# Reading a Greasy Strand with a Polar Edge: A Helical Minibinder on dCTP Deaminase

## The chemical problem

Our target was dCTP deaminase from an unclassified member of Candidatus Altiarchaeales; the chain shown may be one domain of it.

Target sequence: MIVSGRELVKFVENLIYEKRQVKGYEIDLTLRDIYEMEGKGSLDFGGSEYMASDRSRIEPVKRSEEGYGWWYLKPKTYLITLNETVKKGFIYFISPHPRLLRAGATHPTLVTMDWNPDYVLPLDVSEMGLNLKENARVSKLFALRIQI

The site posed a mixed problem. Target residues Phe93, Phe142, Leu144, Ile146 and Ile148 offered a greasy surface, and Met1 and Ile2 added more at the chain's start. Yet Ser95 sat among them with a polar side chain, and backbone groups at Ile2, Pro96 and Gln147 could also hydrogen-bond. A binder had to cover the grease without leaving those polar groups unsatisfied.

The starting binder was a 94-residue helical minibinder.

Starting design: HKKWKDFTKREKSIFDQAEQLLREVKELAKKRDPNLIQLQQFVLMVILLLLFIIDPSLGREVRRLIRKLDNPFITQEEIDELIEEIKKIIERMK

Backbone model:
Amino acid sequence: MIVSGRELVKFVENLIYEKRQVKGYEIDLTLRDIYEMEGKGSLDFGGSEYMASDRSRIEPVKRSEEGYGWWYLKPKTYLITLNETVKKGFIYFISPHPRLLRAGATHPTLVTMDWNPDYVLPLDVSEMGLNLKENARVSKLFALRIQI
Amino acid sequence: HKKWKDFTKREKSIFDQAEQLLREVKELAKKRDPNLIQLQQFVLMVILLLLFIIDPSLGREVRRLIRKLDNPFITQEEIDELIEEIKKIIERMK
């Protein structure tokens, strides 16, 4: 069965605006931070030569009239975080919001048991670049109830 | 091809869940809401995997349909076609 938004909301914390984010079958998830990768990573079989890429947080730029900042992104891969915590209860899908796709960026669809603001997503920005505002609804959350 | 009369109790339960999910996707498709296309897309993939669990001989058909579903810009019309193709697989299993 597809889990309803009313049931899903009981497992989600730190919503920016519940009335806007909770849909009949999904919850919109919101952008928290954006990081730029600065250095080369490395990866080996055993993990002894593993090196995560260095990253730095990008400060959003405020427009004088809005009070919220914007990121003006170039065509490259960024790391992003989301505001919401998703508690264990179902198998969850976190997919790119359709508006993100139409705006010219994507991230992987994840299958996960939980989520929190410390988890990162790679964000791939198209050749046209992308402007993102603080708390933009960049992802969708949904869950299925299946017994095998 | 394996038939419903030959399914185990567990396989019948999985089949019933696949049918229920297909009914739910059909209801979503009627809304013609672009914001619900991704949900329909992933639920259809899950239905195909459940059917494959019951009858692995469906592997070629399942792979072909998953390839069509693996499209981030899939249309509601393409979803409608895939719903009908999956419905036909389910009917053959009965």
């Amino acid at each position: 069965m597809i889990v309803s938004g009313r049931e899903l909301v009981k497992f989600v914390e730190n919503l920016i605006y519940e009335k806007r984010q909770v849909k009949g079958y999904e919850i919109d998830l919101t952008l928290r931070d954006i990081y730029e990768m600065e250095g080369k990573g490395s990866l080996d079989f055993g993990g002894s030569e593993y090196m995560a890429s260095d990253r730095s947080r990008i400060e959003p730029v405020k427009r004088s009239e809005e009070g919220y900042g914007w990121w003006y992104l170039k065509p490259k891969t960024y790391l992003i975080t989301l505001n919401e915590t998703v508690k264990k209860g179902f198998i969850y899908f976190i997919s790119p919001h359709p508006r993100l796709l139409r705006a010219g960026a994507t991230h992987p669809t994840l299958v996960t048991m939980d989520w929190n603001p410390d988890y990162v997503l790679p964000l791939d920005v198209s050749e046209m670049g992308l402007n993102l505002k603080e708390n933009a609804r960049v992802s969708k959350l949904f869950a299925l109830r299946i017994q095998i | 091809h394996k038939k419903w009369k030959d399914f185990t109790k567990r396989e019948k339960s999985i089949f019933d869940q696949a049918e229920q999910l297909l009914r739910e996707v059909k209801e979503l498709a009627k809304k013609r809401d672009p914001n619900l296309i991704q949900l329909q897309q992933f639920v259809l993939m899950v239905i195909l995997l459940l059917l494959f669990i019951i009858d692995p001989s469906l592997g070629r058909e399942v792979r072909r349909l998953i390839r069509k579903l693996d499209n981030p810009f899939i249309t509601q019309e393409e979803i409608d076609e895939l719903i009908e193709e999956i419905k036909k697989i389910i009917e053959r299993m009965k």

Its helix 1 ran past Met1, Ile2 and the tail at Ile148, while helix 2 crossed the strands. All structures and binding effects described here were computed predictions; nothing was measured in a laboratory. In each round, substitutions were made on the best design so far, the parent.

## Helix 1 and helix 2 over Ile2, Tyr25 and Phe142

The first round combined E24F and F42M. On helix 1, the binder's Glu24 had packed on target Met1 and Ile2, and its side chain had hydrogen-bonded to the backbone of Ile2. On helix 2, Phe42 had packed on Thr109 and Phe142. The double variant ranked below the parent, so the starting design stayed in place. Phe24 now touched Ile2 and Tyr25 but could not replace the hydrogen bond, and Met42 kept only Phe142. Losing a polar partner at Ile2 may have mattered, though the pair could not be separated.

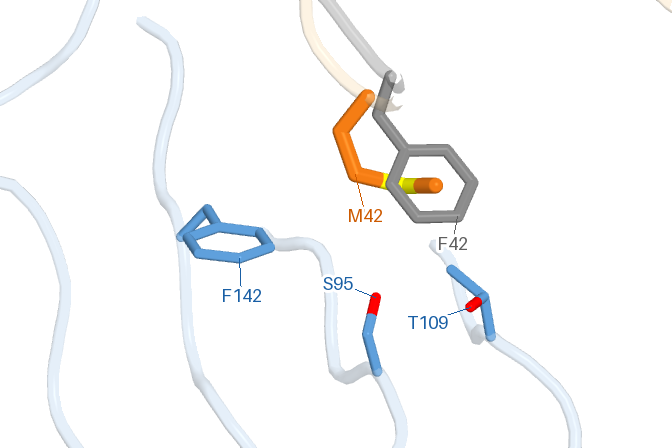
Close-up of F42M, with the old side chain in gray, the new one in orange and target residues Ser95, Thr109 and Phe142 in blue. Here and below, any dashes link polar atoms that lie close in one sampled model; the text goes by what most predictions agree on, which may be fewer bonds.

Next came L36I, alone. Leu36 lay on helix 2 at the rim, only grazing Tyr25 and Glu26. The predicted effect was close to nil, and the parent was kept. Ile36 still brushed Glu26. Swapping one greasy side chain for another of equal size, where contact was so slight, probably changed little.

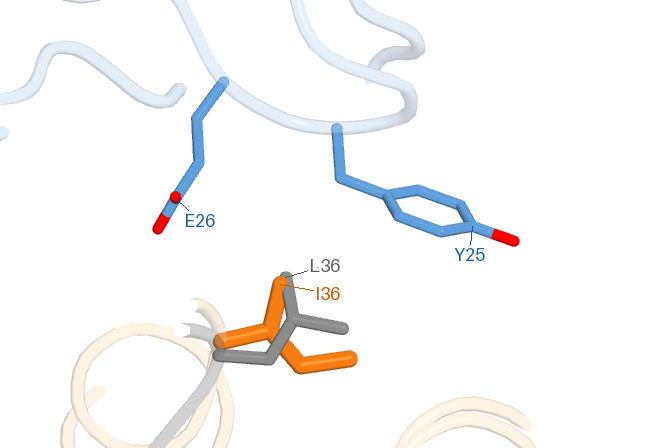
Close-up of L36I beside target residues Tyr25 and Glu26.

The third round paired Q17E with L39H. Gln17, on helix 1, had used its side chain to hydrogen-bond to the backbone of Gln147. Leu39, near the middle of helix 2, had packed on Ile2, Tyr25, Glu26 and Phe142. This variant scored far below the parent and was dropped. The prediction gave no trustworthy placement, so no new contacts can be described. Putting a more polar histidine where leucine had met mostly greasy neighbors may have contributed, but Q17E was there too.

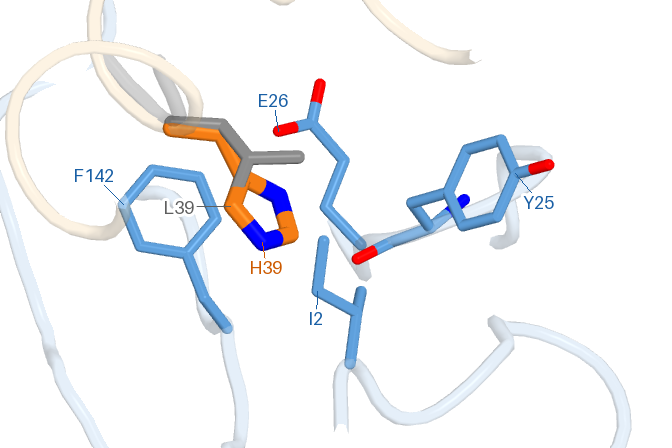
Close-up of L39H with target residues Ile2, Tyr25, Glu26 and Phe142.

## The tail at Ile148 and the polar spot at Ser95

Round four joined R10E to F42H. Arg10, on helix 1, had packed on Ile148, and Phe42 still covered Thr109 and Phe142. Binding was predicted to weaken greatly, and the parent survived. Again the model settled on no reliable pose. One substitution reversed a charge and the other traded a greasy ring for a more polar one; this round could not say which mattered.

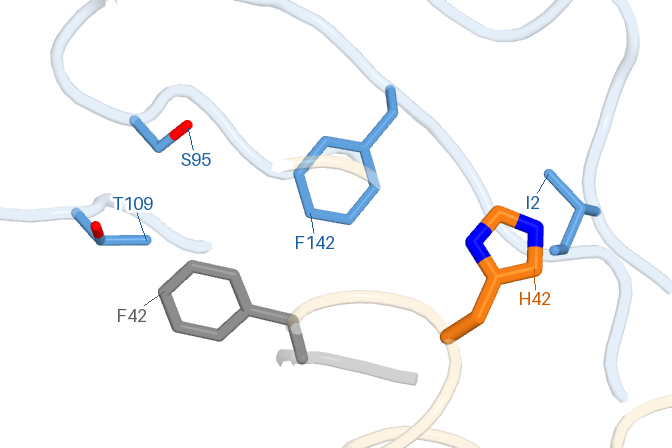
Close-up of F42H, the variant laid onto the earlier design's pose, with target residues Ile2, Ser95, Thr109 and Phe142.

Round five tested F42H by itself, in the same parent. Phe42 had the same two partners as before, Thr109 and Phe142. This time the modelled interaction got stronger, and F42H was carried forward. His42 kept both partners, added Phe93, and hydrogen-bonded to Ser95. Meanwhile Gln38 gave up its own hydrogen bond to Ser95, and Leu39 let go of Glu26. Histidine is both aromatic and polar, which plausibly suits a spot where phenylalanines flank a serine. The comparison also showed that F42H alone did not account for the previous round's failure.

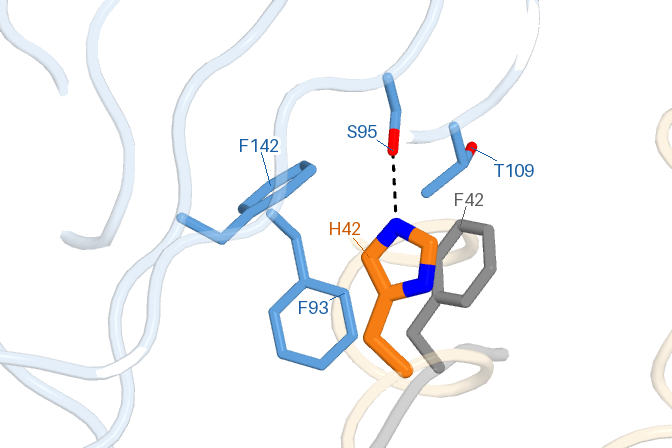
Close-up of F42H with target residues Phe93, Ser95, Thr109 and Phe142.

With His42 in the parent, the next round brought Q17H and L50N together. Gln17 hydrogen-bonded to the backbone of Gln147, and Leu50, toward the end of helix 2, packed on Ile148. The variant ranked far lower and was set aside. No confident arrangement emerged. Asparagine is a poor greasy partner for Ile148, which may be part of the story, but the round did not isolate it from Q17H.

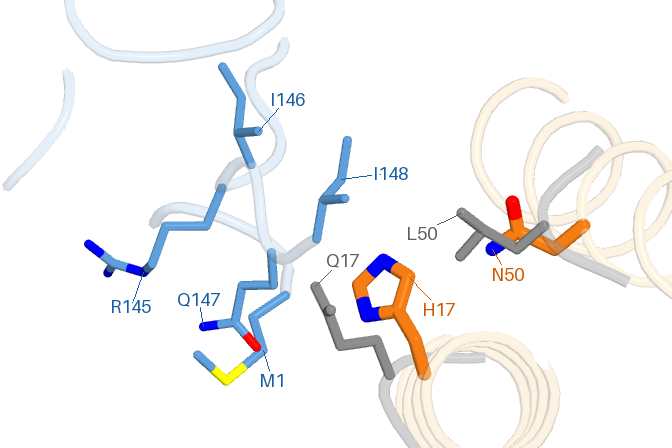
Close-up of Q17H and L50N with target residues Met1, Arg145, Ile146, Gln147 and Ile148.

## Behind the contact face, and back to Ile2

Round seven changed L22F on helix 1 and M45F on helix 2. Neither Leu22 nor Met45 had a steady contact with the target. The design scored above its parent, and both substitutions were carried forward. Neither new phenylalanine gained a lasting target contact, so the interface does not explain the improvement. Larger aromatic side chains may have altered packing within the binder, but that is only a guess.

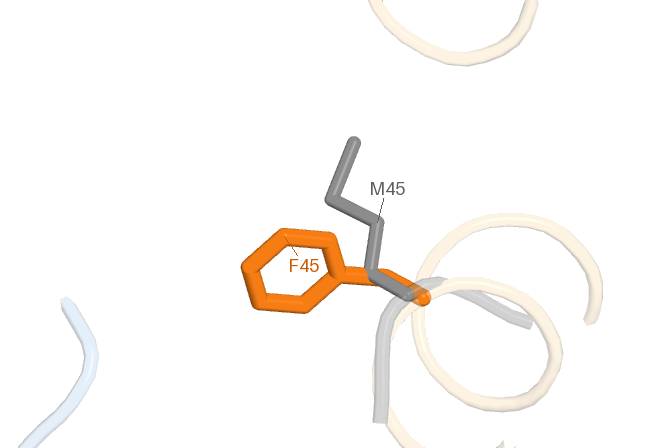
Close-up of M45F, where no target residue is close enough to be drawn.

The following round combined E24K and L50Y. Glu24 still packed on Met1 and Ile2 and hydrogen-bonded to Ile2's backbone; Leu50 still packed on Ile148. The predicted effect was strongly negative, and the parent stood. Lys24 held on to Ile2 but lost Met1 and the hydrogen bond, while Tyr50 found no steady partner. Arg10 also lost Ile148, and Leu28 lost Ile2. The contact losses at both ends of helix 1 fit the drop, without assigning it to either substitution.

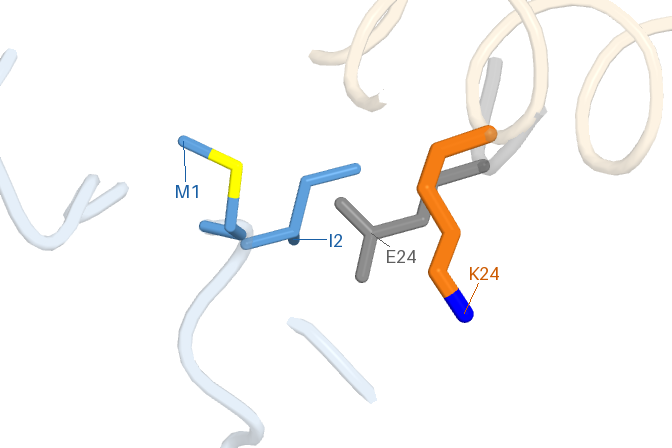
Close-up of E24K with target residues Met1 and Ile2.

Round nine made E24Q and H42N. Glu24 had its usual partners, and His42 now packed on Phe93 and Phe142 while hydrogen-bonding to Ser95. The pair ranked below the parent and was not kept. Gln24 preserved every contact of Glu24. Asn42 kept Ser95 and Phe142 but lost Phe93. Nearby, Leu39 exchanged Ile2 for Glu26. Asparagine is polar like histidine but has no aromatic ring, a plausible handicap between two phenylalanines.

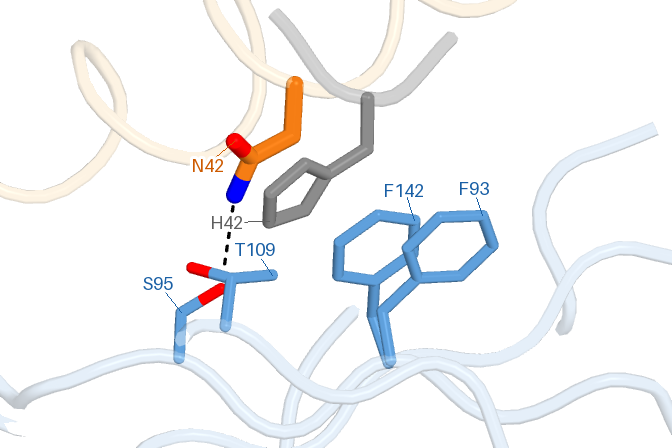
Close-up of H42N with target residues Phe93, Ser95, Thr109 and Phe142.

R10E then returned, this time alone. Arg10 packed on Ile148. The variant scored about level with the parent, which was retained. Glu10 made no steady contact, and Leu50 lost Ile148 as well. That the score hardly moved suggests Arg10's contact was worth little here; its cost alongside F42H earlier remains unexplained.

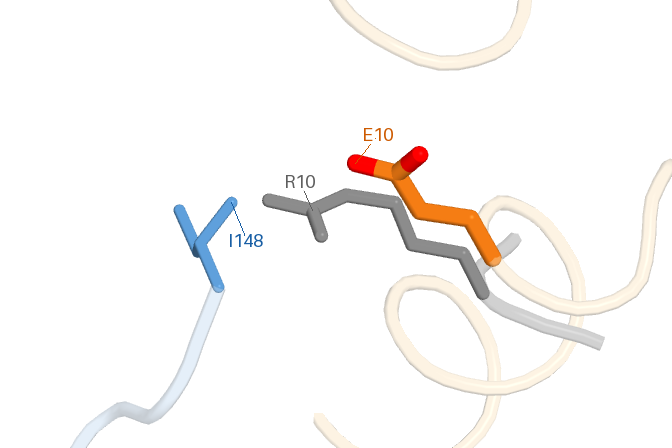
Close-up of R10E with target residue Ile148.

## Helix 3, and the backbone at Pro96

I66M lay on helix 3, where Ile66 had no steady target contact. Its predicted effect was negligible, and the parent was unchanged. Met66 did not reach the target either. One greasy side chain had replaced another away from the interface, so little change was reasonable.

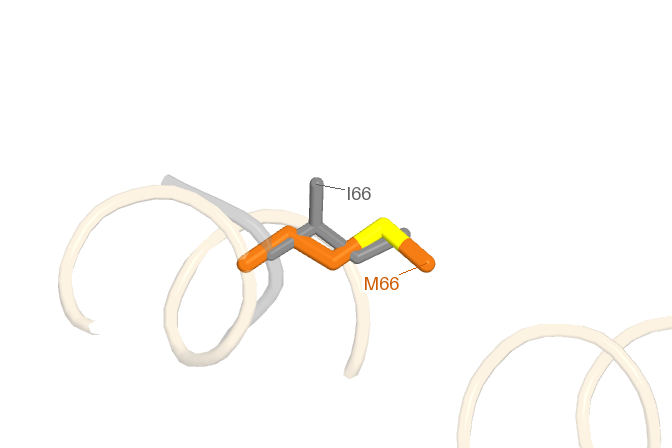
Close-up of I66M, where no target residue is close enough to be drawn.

The twelfth round was Q38Y alone. On helix 2, Gln38 hydrogen-bonded through its side chain to the backbone of Pro96 and packed on Pro98 and Phe142. Binding was predicted to weaken sharply, and the parent remained. Tyr38 packed on Leu101 instead. His42 lost its hydrogen bond to Ser95, and Val46 lost Phe93, although Lys31 gained Tyr25 and His42 gained Thr109. The bulkier tyrosine probably disturbed its neighbors as well as giving up glutamine's own contacts.

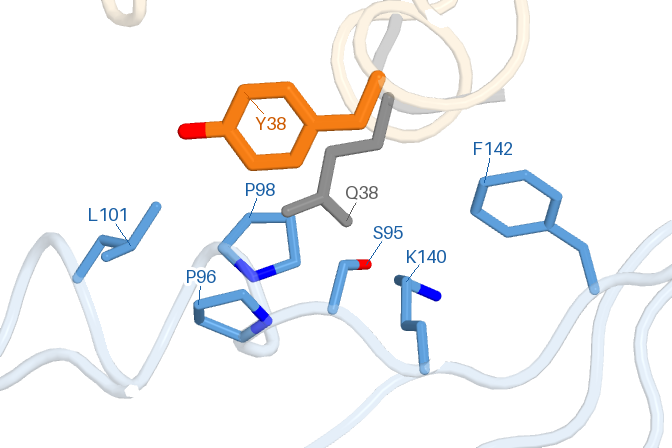
Close-up of Q38Y with target residues Ser95, Pro96, Pro98, Leu101, Lys140 and Phe142.

## The lower strands and the edges of helix 1

Round thirteen paired V46S with I86V. Val46, on helix 2, packed on Phe93, Leu144 and Ile146; Ile86, on helix 4, had no steady target contact. The new design ranked higher than its parent, and both substitutions were carried forward. Ser46 merely skimmed its three old partners, but Phe45 now packed on Phe93 and Leu50 gained Ile146. Serine's smaller size may have made room for those neighbors. Val86 still stayed clear of the target, and its share is unknown.

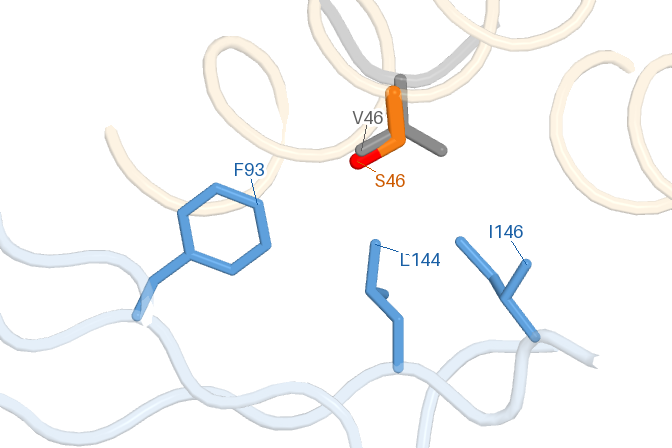
Close-up of V46S with target residues Phe93, Leu144 and Ile146.

Next, E24A was joined to L36A. Glu24 had its Met1 and Ile2 contacts and its hydrogen bond, while Leu36 just grazed Tyr25. The modelled interaction became much weaker, and the parent held. Ala24 touched only Ile2, Ala36 touched nothing steadily, and Leu28 lost Ile2. Alanine is too short and nonpolar to do glutamate's work, a likely factor, though L36A came with it.

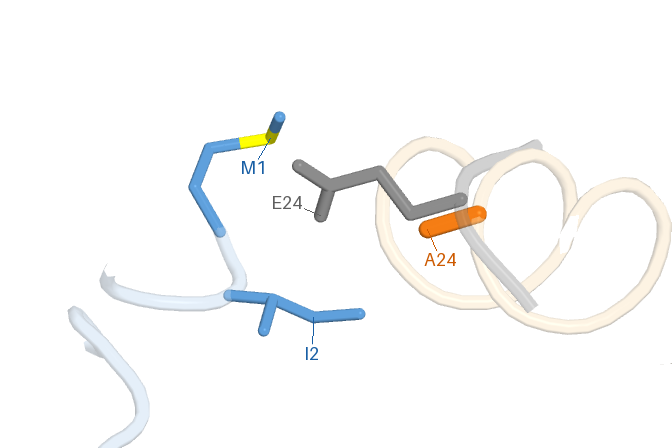
Close-up of E24A with target residues Met1 and Ile2.

Round fifteen set Q20E beside H42N. Gln20, on helix 1, only skimmed Met1; His42 again spanned Phe93 and Phe142 and hydrogen-bonded to Ser95. The variant scored below the parent and was not adopted. Glu20 packed on Met1, and binder Pro72 gained Leu101. Asn42 held Phe93 and Ser95 but lost Phe142. As before, asparagine covered just one of the two phenylalanines, consistent with its missing ring, though Q20E could have contributed.

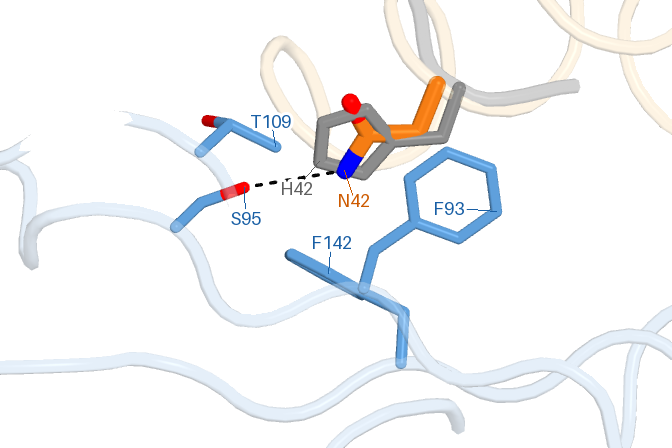
Close-up of H42N with target residues Phe93, Ser95, Thr109 and Phe142.

## The design that remained

The best design was therefore the round-thirteen parent, carrying F42H, L22F, M45F, V46S and I86V. It ranked far above the start, with a confidently predicted interface.

Final design: HKKWKDFTKREKSIFDQAEQLFREVKELAKKRDPNLIQLQQHVLFSILLLLFIIDPSLGREVRRLIRKLDNPFITQEEIDELIEEVKKIIERMK

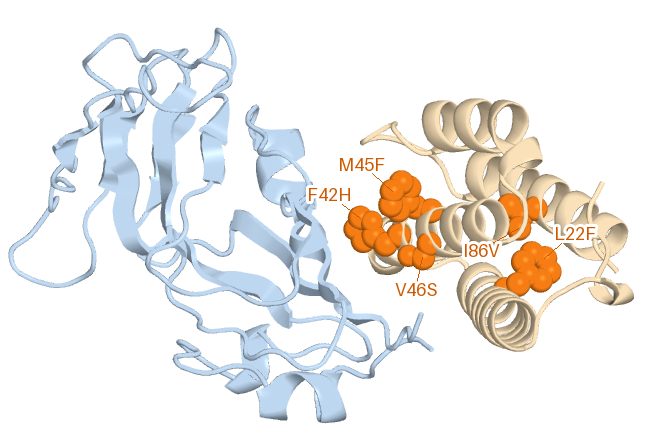
The whole final complex, with the target in pale blue, the binder in pale orange and the side chains that differ from the start as orange spheres.

## What this target wants from a binder

The predictions favor a polar aromatic side chain at position 42. Histidine outscored phenylalanine in a direct test, where it met Ser95 while still covering the phenylalanines. Asparagine fell short twice, each time with a companion substitution.

Position 38 favors glutamine, which reaches the backbone of Pro96; tyrosine alone was costly. At position 24, glutamate is the safest choice. Phenylalanine, lysine, glutamine and alanine all appeared in weaker designs, but always with a partner, and glutamine kept the same contacts.

Leucine at 39 and 50 suits the greasy surface around Ile2, Phe142, Ile146 and Ile148, and glutamine at 17 suits the backbone of Gln147. Polar or bulky replacements there came only in poor pairs, so these preferences are reasonable rather than proven. Positions 10, 36 and 66 tolerated single changes.

Finally, a small residue at 46 beside phenylalanine at 45 appears favorable, and gains can arise away from the contact face, as with L22F and M45F. What to avoid, on these predictions, is trading away a hydrogen bond to the target's backbone for bulk, or placing a purely greasy side chain opposite Ser95.